# Mutating an antibody Fv against Halomonas glutaredoxin 3

Target, glutaredoxin 3 from Halomonas: MKAIVYSKENCGYCVRVKALLKNKGVDVTEILITDENKQHALDALTAANEGATVVVRQVPQVIIDEKYIGGYQQVCKFYGINV

Starting Fv: VH: QVQLQQSDAELVKPGASVKISCKASGYTYFYLAIHWVKQKPEQGLEWIGYISLGMGKAKYNEKFKGKATLTADKSSSTAYMQLNSLTSEDSAVYFCKMLYSPYWGQGTTLTVSS VL: DIVMTQSQKFMSTSLGNRVSVTCKASQNVGELVAWFQQKPGQSPKTLIYSASSRQSGVPDRFTGSGSGTDFTLTINNVQSEDLAEYFCQQAFRPPYTFGGGTKLEIK

Backbone model:
């Protein structure tokens, strides 16, 4: 199982979601969103959301096995974890 | 250096089918999706649909369902669009592109002529 | 479907002038609008993304503005190479629709 975590510097929820995913045995790749790669990040998130636009207001934004899951709360819900 | 290279122009008869390709090279980001656009001189640009090269999953503008079929070959980073039951209304330039990233294919001219 | 309307099909101007190409969305698309330039016989070229962000390599005489439903591409100090057709596209919700285009002529 592979995950992509789109993140920014100084992001507590990004640290938490990476730790959660690693604890579940998920192979995590973290991508810091910058002005240079934001367009590519939006392309990837939209593709993982079955071609529907993902409005990115905050980080983290997580894709698991090519499916867009969402932020920290949505990853917790994906694993049945109450937050 | 991302490039989208499309197949050559096609001249076909009404009722035939055609398959246009779009090969992506130099793309180093995850999850490539290719969008297809139709341009007729008097009607501007129309979004046809998209295909994810990873999952092979396509979504269509309702206007083009039944006309266009989108497929992909992940190993060659190539998207395909097949157009069926061709009429003169299908004569156009067809582009592949990415949605947010600034990459456009060079276009493929389709001429449907009896 | 979100309709993107470019009310001006043709515009004519002189070298050095300022022109504004407008695009109106039928519903709120936030800032998810791009502008393209297409010269005769060529594929479109991205000028502006996210309503106001200039694509790398695009001259700073091209500026974009707007949010919600009303968007503007402004060309300052028009040059002869700006002879082209200009399109907007919304990237908010599929189908990702285009404006009808605005052809810029230079006297």
């Amino acid at each position: 199982m592979k995950a992509i975590v789109y993140s920014k510097e100084n992001c507590g929820y990004c640290v938490r979601v990476k730790a959660l995913l690693k604890n579940k045995g998920v192979d995590v790749t973290e991508i810091l969103i910058t002005d240079e790669n934001k367009q590519h990040a939006l392309d990837a998130l939209t593709a993982a959301n079955e071609g529907a636009t993902v409005v990115v207001r905050q980080v983290p934004q997580v894709i698991i096995d090519e499916k867009y899951i969402g932020g920290y709360q949505q990853v917790c819900k994906f694993y049945g974890i109450n937050v | 250096q991302v490039q989208l290279q499309q197949s050559d122009a096609e001249l076909v008869k009404p009722g035939a089918s055609v398959k246009i390709s779009c090969k992506a090279s130099g793309y180093t980001y995850f999850y490539l999706a290719i969008h297809w656009v139709k341009q007729k001189p008097e009607q501007g640009l129309e979004w046809i649909g998209y295909i994810s090269l990873g999952m092979g999953k396509a979504k269509y503008n309702e206007k083009f369902k039944g006309k266009a079929t989108l497929t992909a070959d992940k190993s060659s980073s190539t998207a395909y669009m097949q157009l069926n039951s061709l009429t003169s209304e299908d004569s156009a330039v067809y582009f592949c592109k990415m949605l947010y990233s600034p990459y456009w294919g060079q276009g493929t001219t389709l001429t449907v002529s009896s | 479907d979100i309709v993107m309307t470019q009310s001006q099909k043709f515009m004519s101007t002189s070298l050095g002038n300022r022109v504004s190409v407008t695009c109106k969305a039928s519903q709120n698309v936030g800032e998810l609008v791009a502008w393209f330039q297409q010269k005769p016989g060529q594929s479109p070229k991205t000028l502006i993304y996210s309503a106001s962000s200039r694509q790398s390599g695009v001259p700073d005489r091209f500026t974009g503005s707007g949010s919600g439903t009303d968007f503007t591409l402004t060309i300052n100090n028009v040059q002869s190479e700006d002879l082209a057709e200009y399109f907007c596209q919304q990237a908010f919700r599929p189908p990702y629709t285009f404006g009808g285009g605005t052809k810029l002529e230079i006297k």

The site centers on a target helix carrying Q39, H40, L42, D43, A44, T46 and A47, and the following loop from E50 to V55. Beside them lie target strand residues I4, T29, I31 and I63 and the acidic loop residues D65 and E66.

Binder residues are marked heavy or light and numbered sequentially along each chain. All structures here are computed, and each outcome comes from comparing predicted interfaces, with nothing measured. Each step mutates the working design, the best so far.

## Step 1: heavy Y31W/L99R

Heavy Y31 rests against target I4, A44, I63 and E66 and hydrogen-bonds to the E66 backbone. The heavy L99 backbone bonds to target D43. Predicted affinity falls sharply. The variant cannot be placed reliably; added bulk at either position may be responsible.

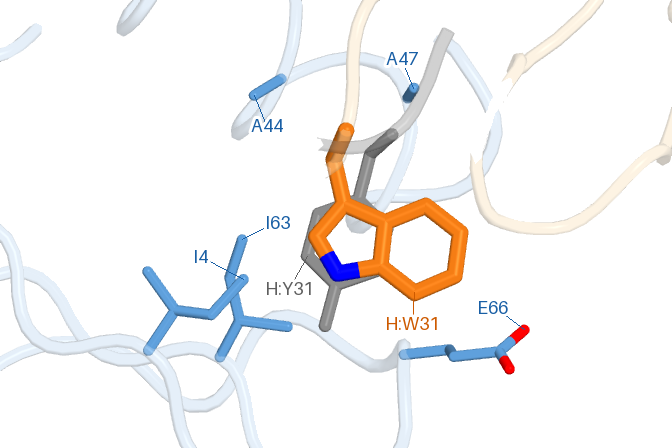
Heavy Y31W beside target I4, A44, A47, I63 and E66, with the old side chain gray, the new one orange and the target residues blue. Here and below, any dashes link polar atoms that lie close in one sampled model; the text goes by what most predictions agree on, which may be fewer bonds.

## Step 2: light Y49H

Light Y49, a framework residue, lies against target Q39. The variant ranks higher and becomes the working design. Histidine keeps that contact, while heavy M55 loses a backbone hydrogen bond to target E66. A smaller polar ring may suit the glutamine, but the contacts do not explain the gain.

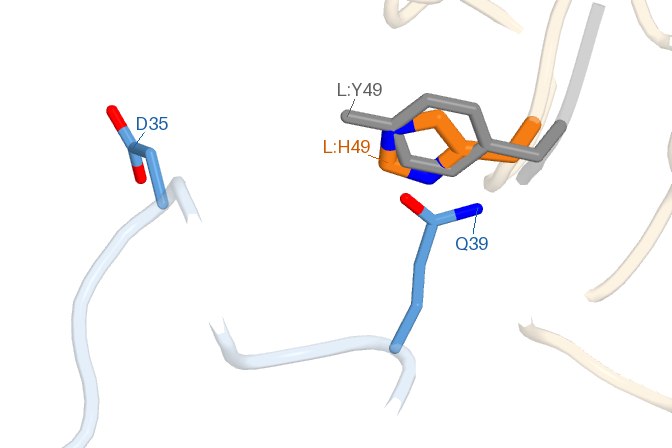
Light Y49H with target D35 and Q39.

## Step 3: heavy A33L

Heavy A33 in CDR-H1 only grazes target A47. Leucine is expected to reduce affinity greatly. It meets A47 more fully and some contacts form elsewhere, but heavy F30, Y31 and Y50 lose their packing against target I31, A44 and E50, respectively. The larger side chain probably displaces its neighbors.

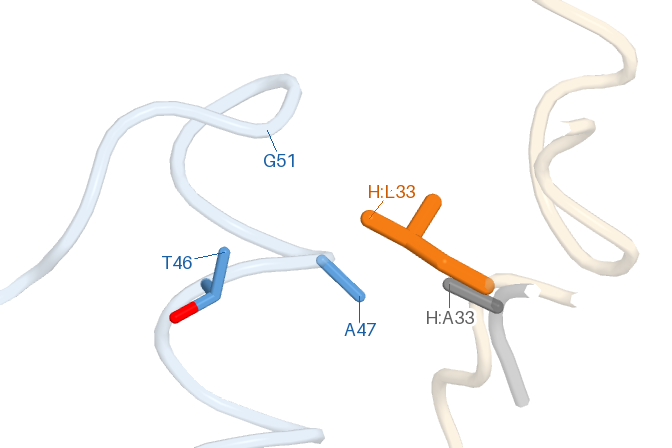
Heavy A33L near target T46, A47 and G51.

## Step 4: heavy Y29T/light Y96F

Heavy Y29 touches target H40, and light Y96 in CDR-L3 hydrogen-bonds to target G51 and T53. The pair ranks far lower. Threonine holds no steady contact, and phenylalanine merely brushes target T46 and G51. Removing the hydroxyl that holds the target loop is a plausible cost, though the two mutations are not tested separately.

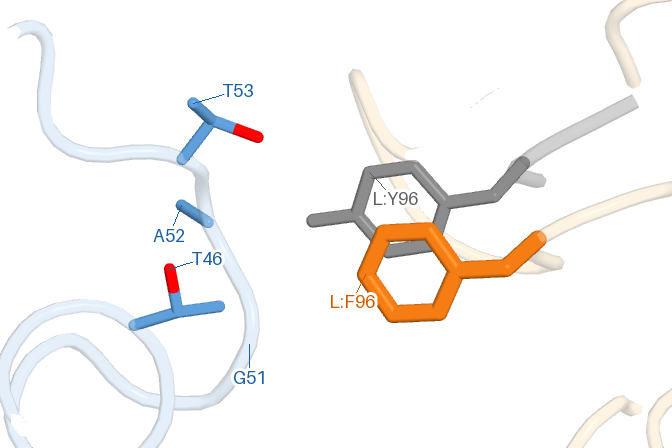
Light Y96F with target T46, G51, A52 and T53.

## Step 5: heavy L99N

In the working design, heavy L99 of CDR-H3 makes only faint contact with target D43, T46 and T53. With asparagine, predicted affinity falls steeply, and no dependable binding mode emerges. As arginine was also part of a large loss, leucine may provide hydrophobic support for the shape of CDR-H3.

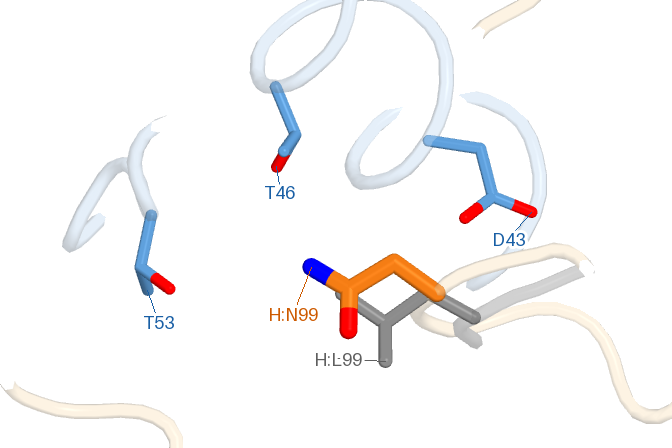
Heavy L99N beside target D43, T46 and T53.

## Step 6: heavy S101N

Heavy S101 hydrogen-bonds to target D43 through both backbone and side chain. The mutant ranks much lower. Asparagine keeps these bonds and also presses against target Q39 and H40, while heavy Y103 loses its hydrogen bond to H40. The extra contact may reflect crowding in a space sized for serine.

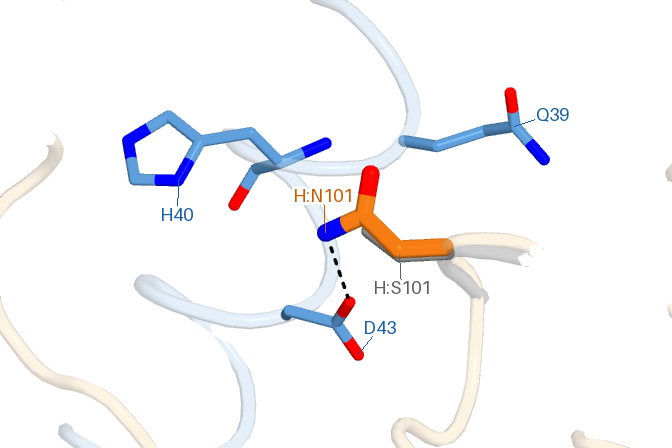
Heavy S101N with target Q39, H40 and D43.

## Step 7: heavy Y100R

Heavy Y100 lays its ring across target Q39, L42 and D43. Its backbone bonds to Q39 and D43, and its hydroxyl to target T53. Arginine is expected to reduce affinity severely. The modelled complex becomes uncertain, perhaps because a flexible, charged side chain cannot replace a flat ring on this helix.

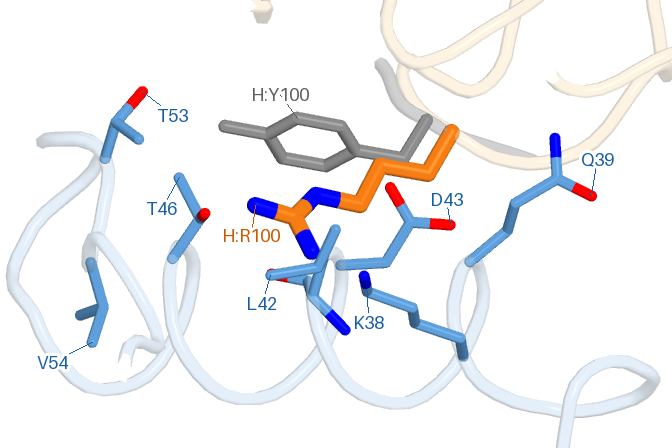
Heavy Y100R, laid onto the earlier design's pose, with target K38, Q39, L42, D43, T46, T53 and V54.

## Step 8: heavy Y50K/light Y96H

Both tyrosines hydrogen-bond to the target loop's backbone: heavy Y50 of CDR-H2 at E50 and G51, light Y96 at G51 and T53. Predicted affinity falls a long way. Lysine and histidine only skim the loop, and a salt bridge from heavy K57 to target E50 does not compensate. Polarity alone seems insufficient without tyrosine's shape and reach, though either mutation could dominate.

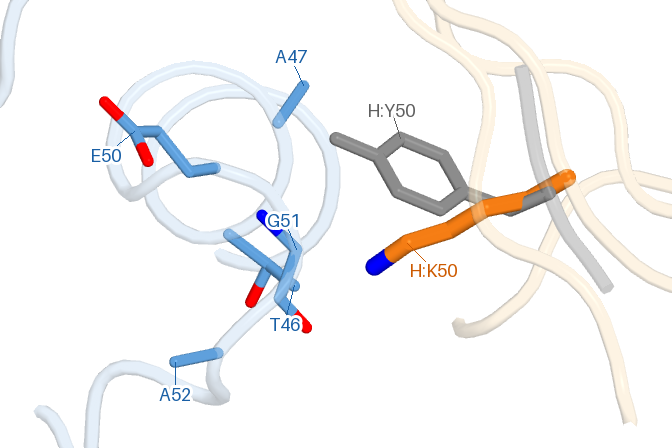
Heavy Y50K near target T46, A47, E50, G51 and A52.

## Step 9: heavy Y100R/light Y96L

Heavy Y100 covers target Q39, L42 and D43, while light Y96 bonds to target G51 and T53. This combination ranks far lower and has no trustworthy placement. The arginine did the same alone in step 7, so the leucine's share is unknown.

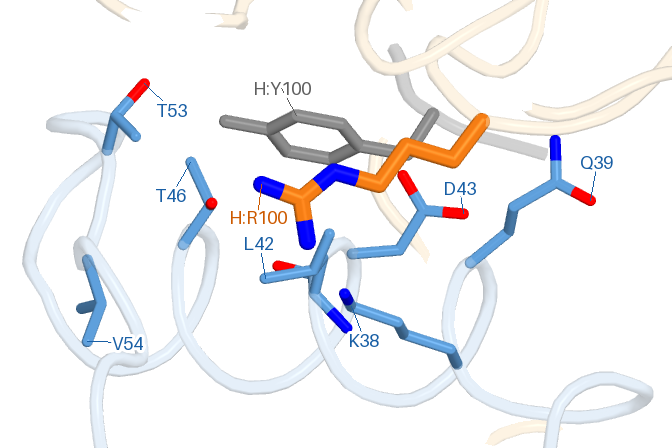
Heavy Y100R, overlaid on the earlier design's pose, among target K38, Q39, L42, D43, T46, T53 and V54.

## Step 10: heavy Y100F

This mutation keeps the ring of heavy Y100 and removes the hydroxyl that bonds to target T53. Predicted affinity rises, and heavy F100 joins light H49 in the working design.

Phenylalanine preserves the helix contacts and now packs against target T53. Heavy K57 gains a salt bridge to target E50, and light F92 loses a backbone bond to T53. The ring appears to be what matters, and a hydroxyl here may cost more to strip of water than its hydrogen bond repays.

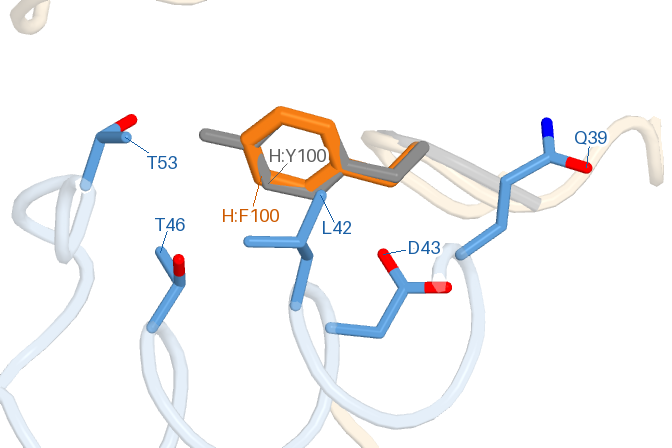
Heavy Y100F with target Q39, L42, D43, T46 and T53.

## Step 11: heavy F30W

Heavy F30 sits on target strand residues I4, T29 and I31. Tryptophan ranks much lower. It keeps target I31 but trades I4 and T29 for H40, and heavy Y50 and light Y96 each lose a hydrogen bond to the target loop. The larger ring probably fits the strand patch poorly and shifts the binder.

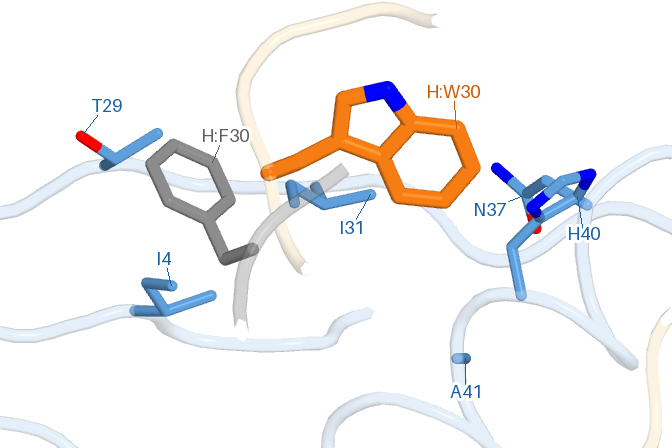
Heavy F30W among target I4, T29, I31, N37, H40 and A41.

## Step 12: light H49Y

Light H49, which contacts target Q39, reverts to tyrosine. Predicted affinity falls, so histidine stays. Tyrosine touches the same glutamine, leaving the reason unclear, but the preference from step 2 holds with heavy F100 present.

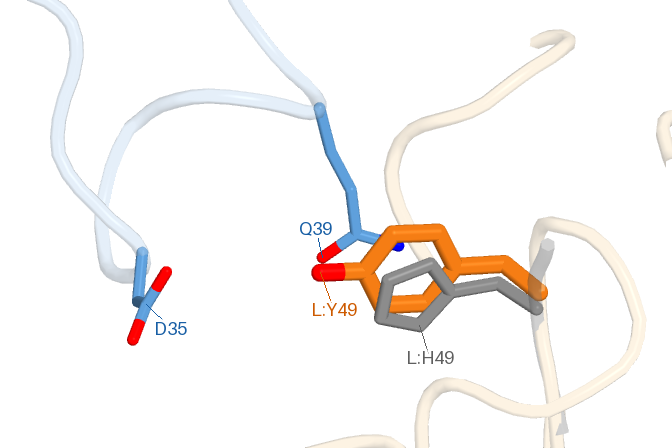
Light H49Y beside target D35 and Q39.

## Step 13: heavy F100L

Heavy F100 spans target Q39, L42, D43 and T53. The change to leucine is expected to reduce affinity substantially. Its backbone bonds survive, but it packs only against target L42, and heavy L99 loses its bond to target D43. Hydrophobicity without a broad ring seems not to be enough.

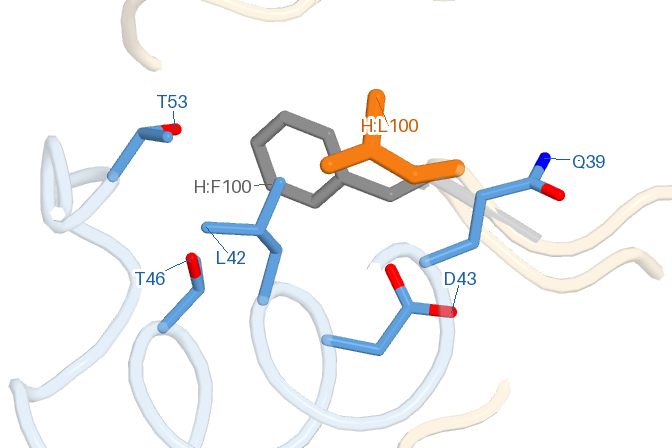
Heavy F100L near target Q39, L42, D43, T46 and T53.

## Step 14: heavy F100V

Valine replaces the same ring, which bridges the target helix and T53. The variant ranks far lower. It keeps the backbone bonds and touches target Q39 and L42, but no longer packs against D43 or T53. Heavy L99 again loses its bond to D43. Like leucine, valine probably leaves the space underfilled.

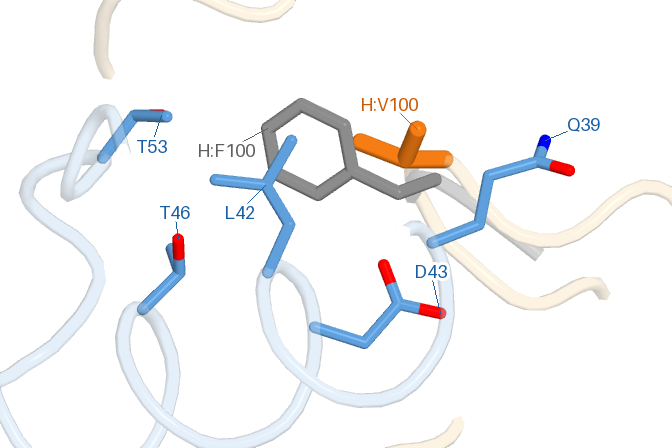
Heavy F100V with target Q39, L42, D43, T46 and T53.

## Step 15: light L32S

Light L32 in CDR-L1 lightly touches target T53 and V55. Predicted affinity falls markedly. Serine still grazes T53 and nothing changes elsewhere, so the contacts hardly account for so large a loss. Leucine may shield the interface edge or support neighboring binder loops.

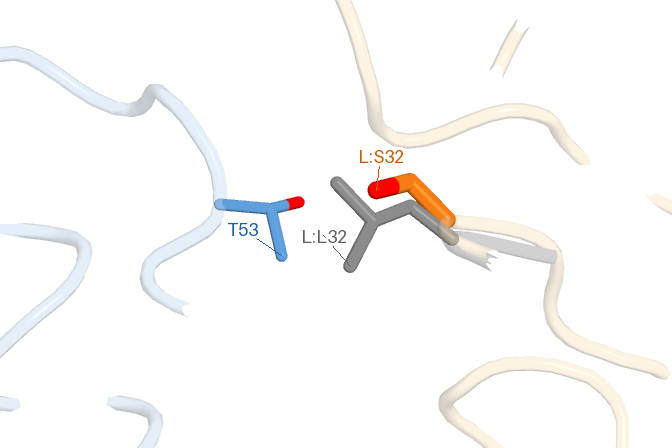
Light L32S and target T53, with the old binder laid onto the new pose.

## Step 16: heavy M55K/K59G

In CDR-H2, heavy M55 rests against target E66, and heavy K59 scarcely reaches target E50. The pair is expected to enhance affinity, and both mutations enter the working design.

Heavy K55 keeps the E66 contact, heavy G59 has no steady partner, and heavy Y50 loses its bond to target G51. A positive charge may suit acidic target D65 and E66, although no salt bridge appears. Neither mutation can be credited alone.

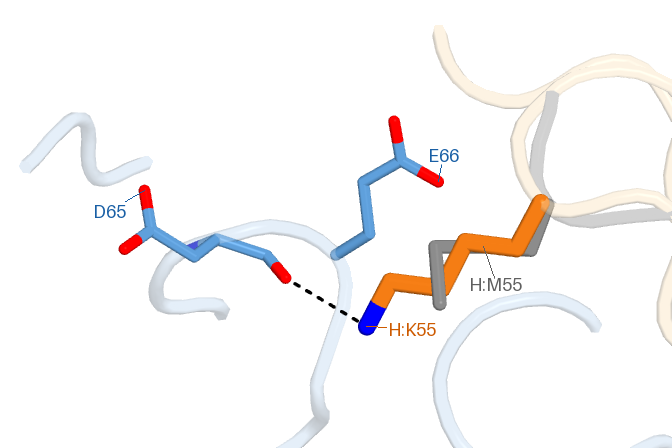
Heavy M55K beside target D65 and E66.

## Step 17: heavy K55G/light Y96L

Heavy K55 contacts target E66, and light Y96 bonds to target G51 and T53. The double mutant ranks much lower. Glycine forms a backbone bond to E66, leucine only brushes G51, and heavy Y103 leaves target H40. Losing the light Y96 hydrogen bonds is again a likely cost, possibly compounded by losing the lysine.

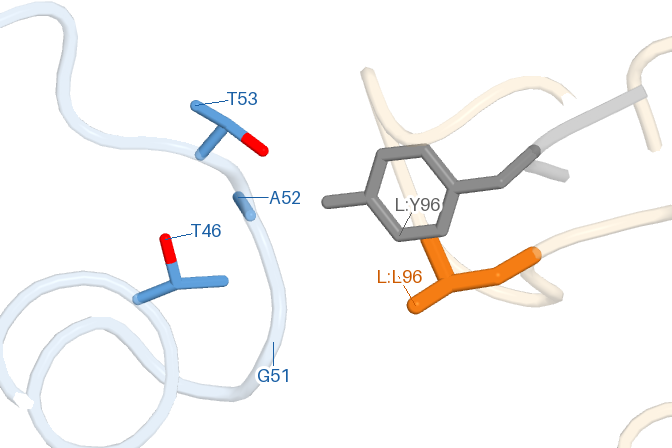
Light Y96L near target T46, G51, A52 and T53.

## Step 18: heavy Y31R

Heavy Y31 nestles among target I4, A44, I63 and E66. With arginine, predicted affinity falls sharply. Contacts with I4 and E66 remain, without a salt bridge, while heavy F30 comes off target I4 and I31. Despite the nearby glutamate, this largely hydrophobic patch appears to favor a tyrosine-sized ring over a charge.

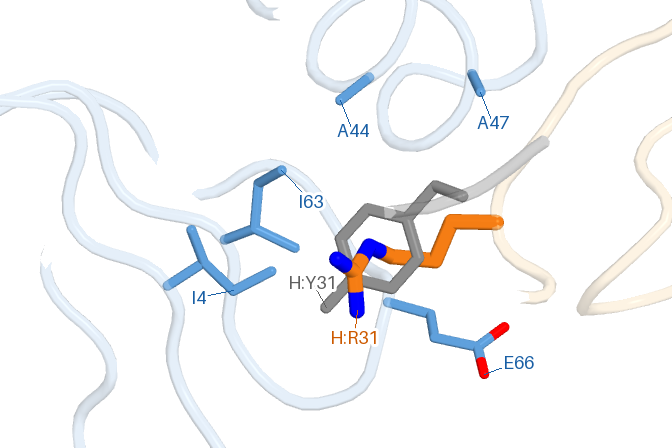
Heavy Y31R among target I4, A44, A47, I63 and E66.

## Final design: heavy M55K/K59G/Y100F with light Y49H

The working design from step 16 is the best overall. It ranks far higher than the start, and its interface is predicted with confidence.

Final Fv: VH: QVQLQQSDAELVKPGASVKISCKASGYTYFYLAIHWVKQKPEQGLEWIGYISLGKGKAGYNEKFKGKATLTADKSSSTAYMQLNSLTSEDSAVYFCKMLFSPYWGQGTTLTVSS VL: DIVMTQSQKFMSTSLGNRVSVTCKASQNVGELVAWFQQKPGQSPKTLIHSASSRQSGVPDRFTGSGSGTDFTLTINNVQSEDLAEYFCQQAFRPPYTFGGGTKLEIK

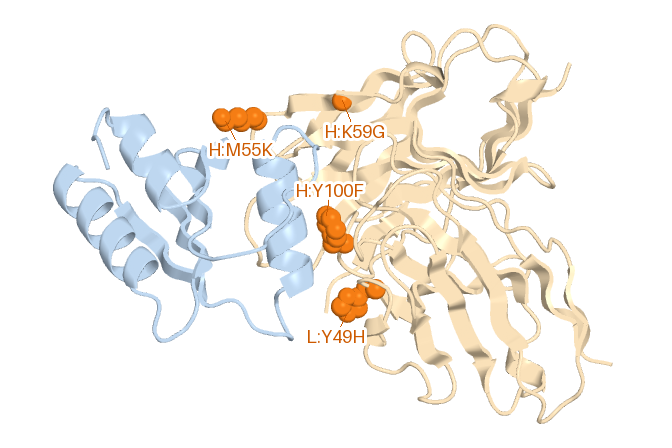
The whole final complex, with the target pale blue, the binder pale orange and the side chains that differ from the start as orange spheres.

## What this target wants from a binder

On the target helix, the predictions favor phenylalanine at heavy 100, covering target Q39, L42 and D43 and reaching T53. Tyrosine comes second, and leucine, valine and arginine fall far behind. The backbone of heavy 99 to 101 bonds to target D43, with a small serine preferred at 101, while heavy Y103 holds target H40.

On the target strands, the predictions favor the rings of heavy F30 and Y31. Along the target loop from E50 to T53, heavy Y50 and light Y96 supply hydrogen bonds and appear worth keeping, though they are only ever mutated in pairs. At the edges, the favored choices are histidine at light 49 beside target Q39, and lysine at heavy 55 near target E66 together with glycine at heavy 59.

The predictions argue against extra bulk at heavy 30, 33 and 101, even where it adds contacts, and against arginine at heavy 31 or 100. They also disfavor polar replacements for heavy L99 and light L32, which seem to matter more than their slight side-chain contact with the target suggests.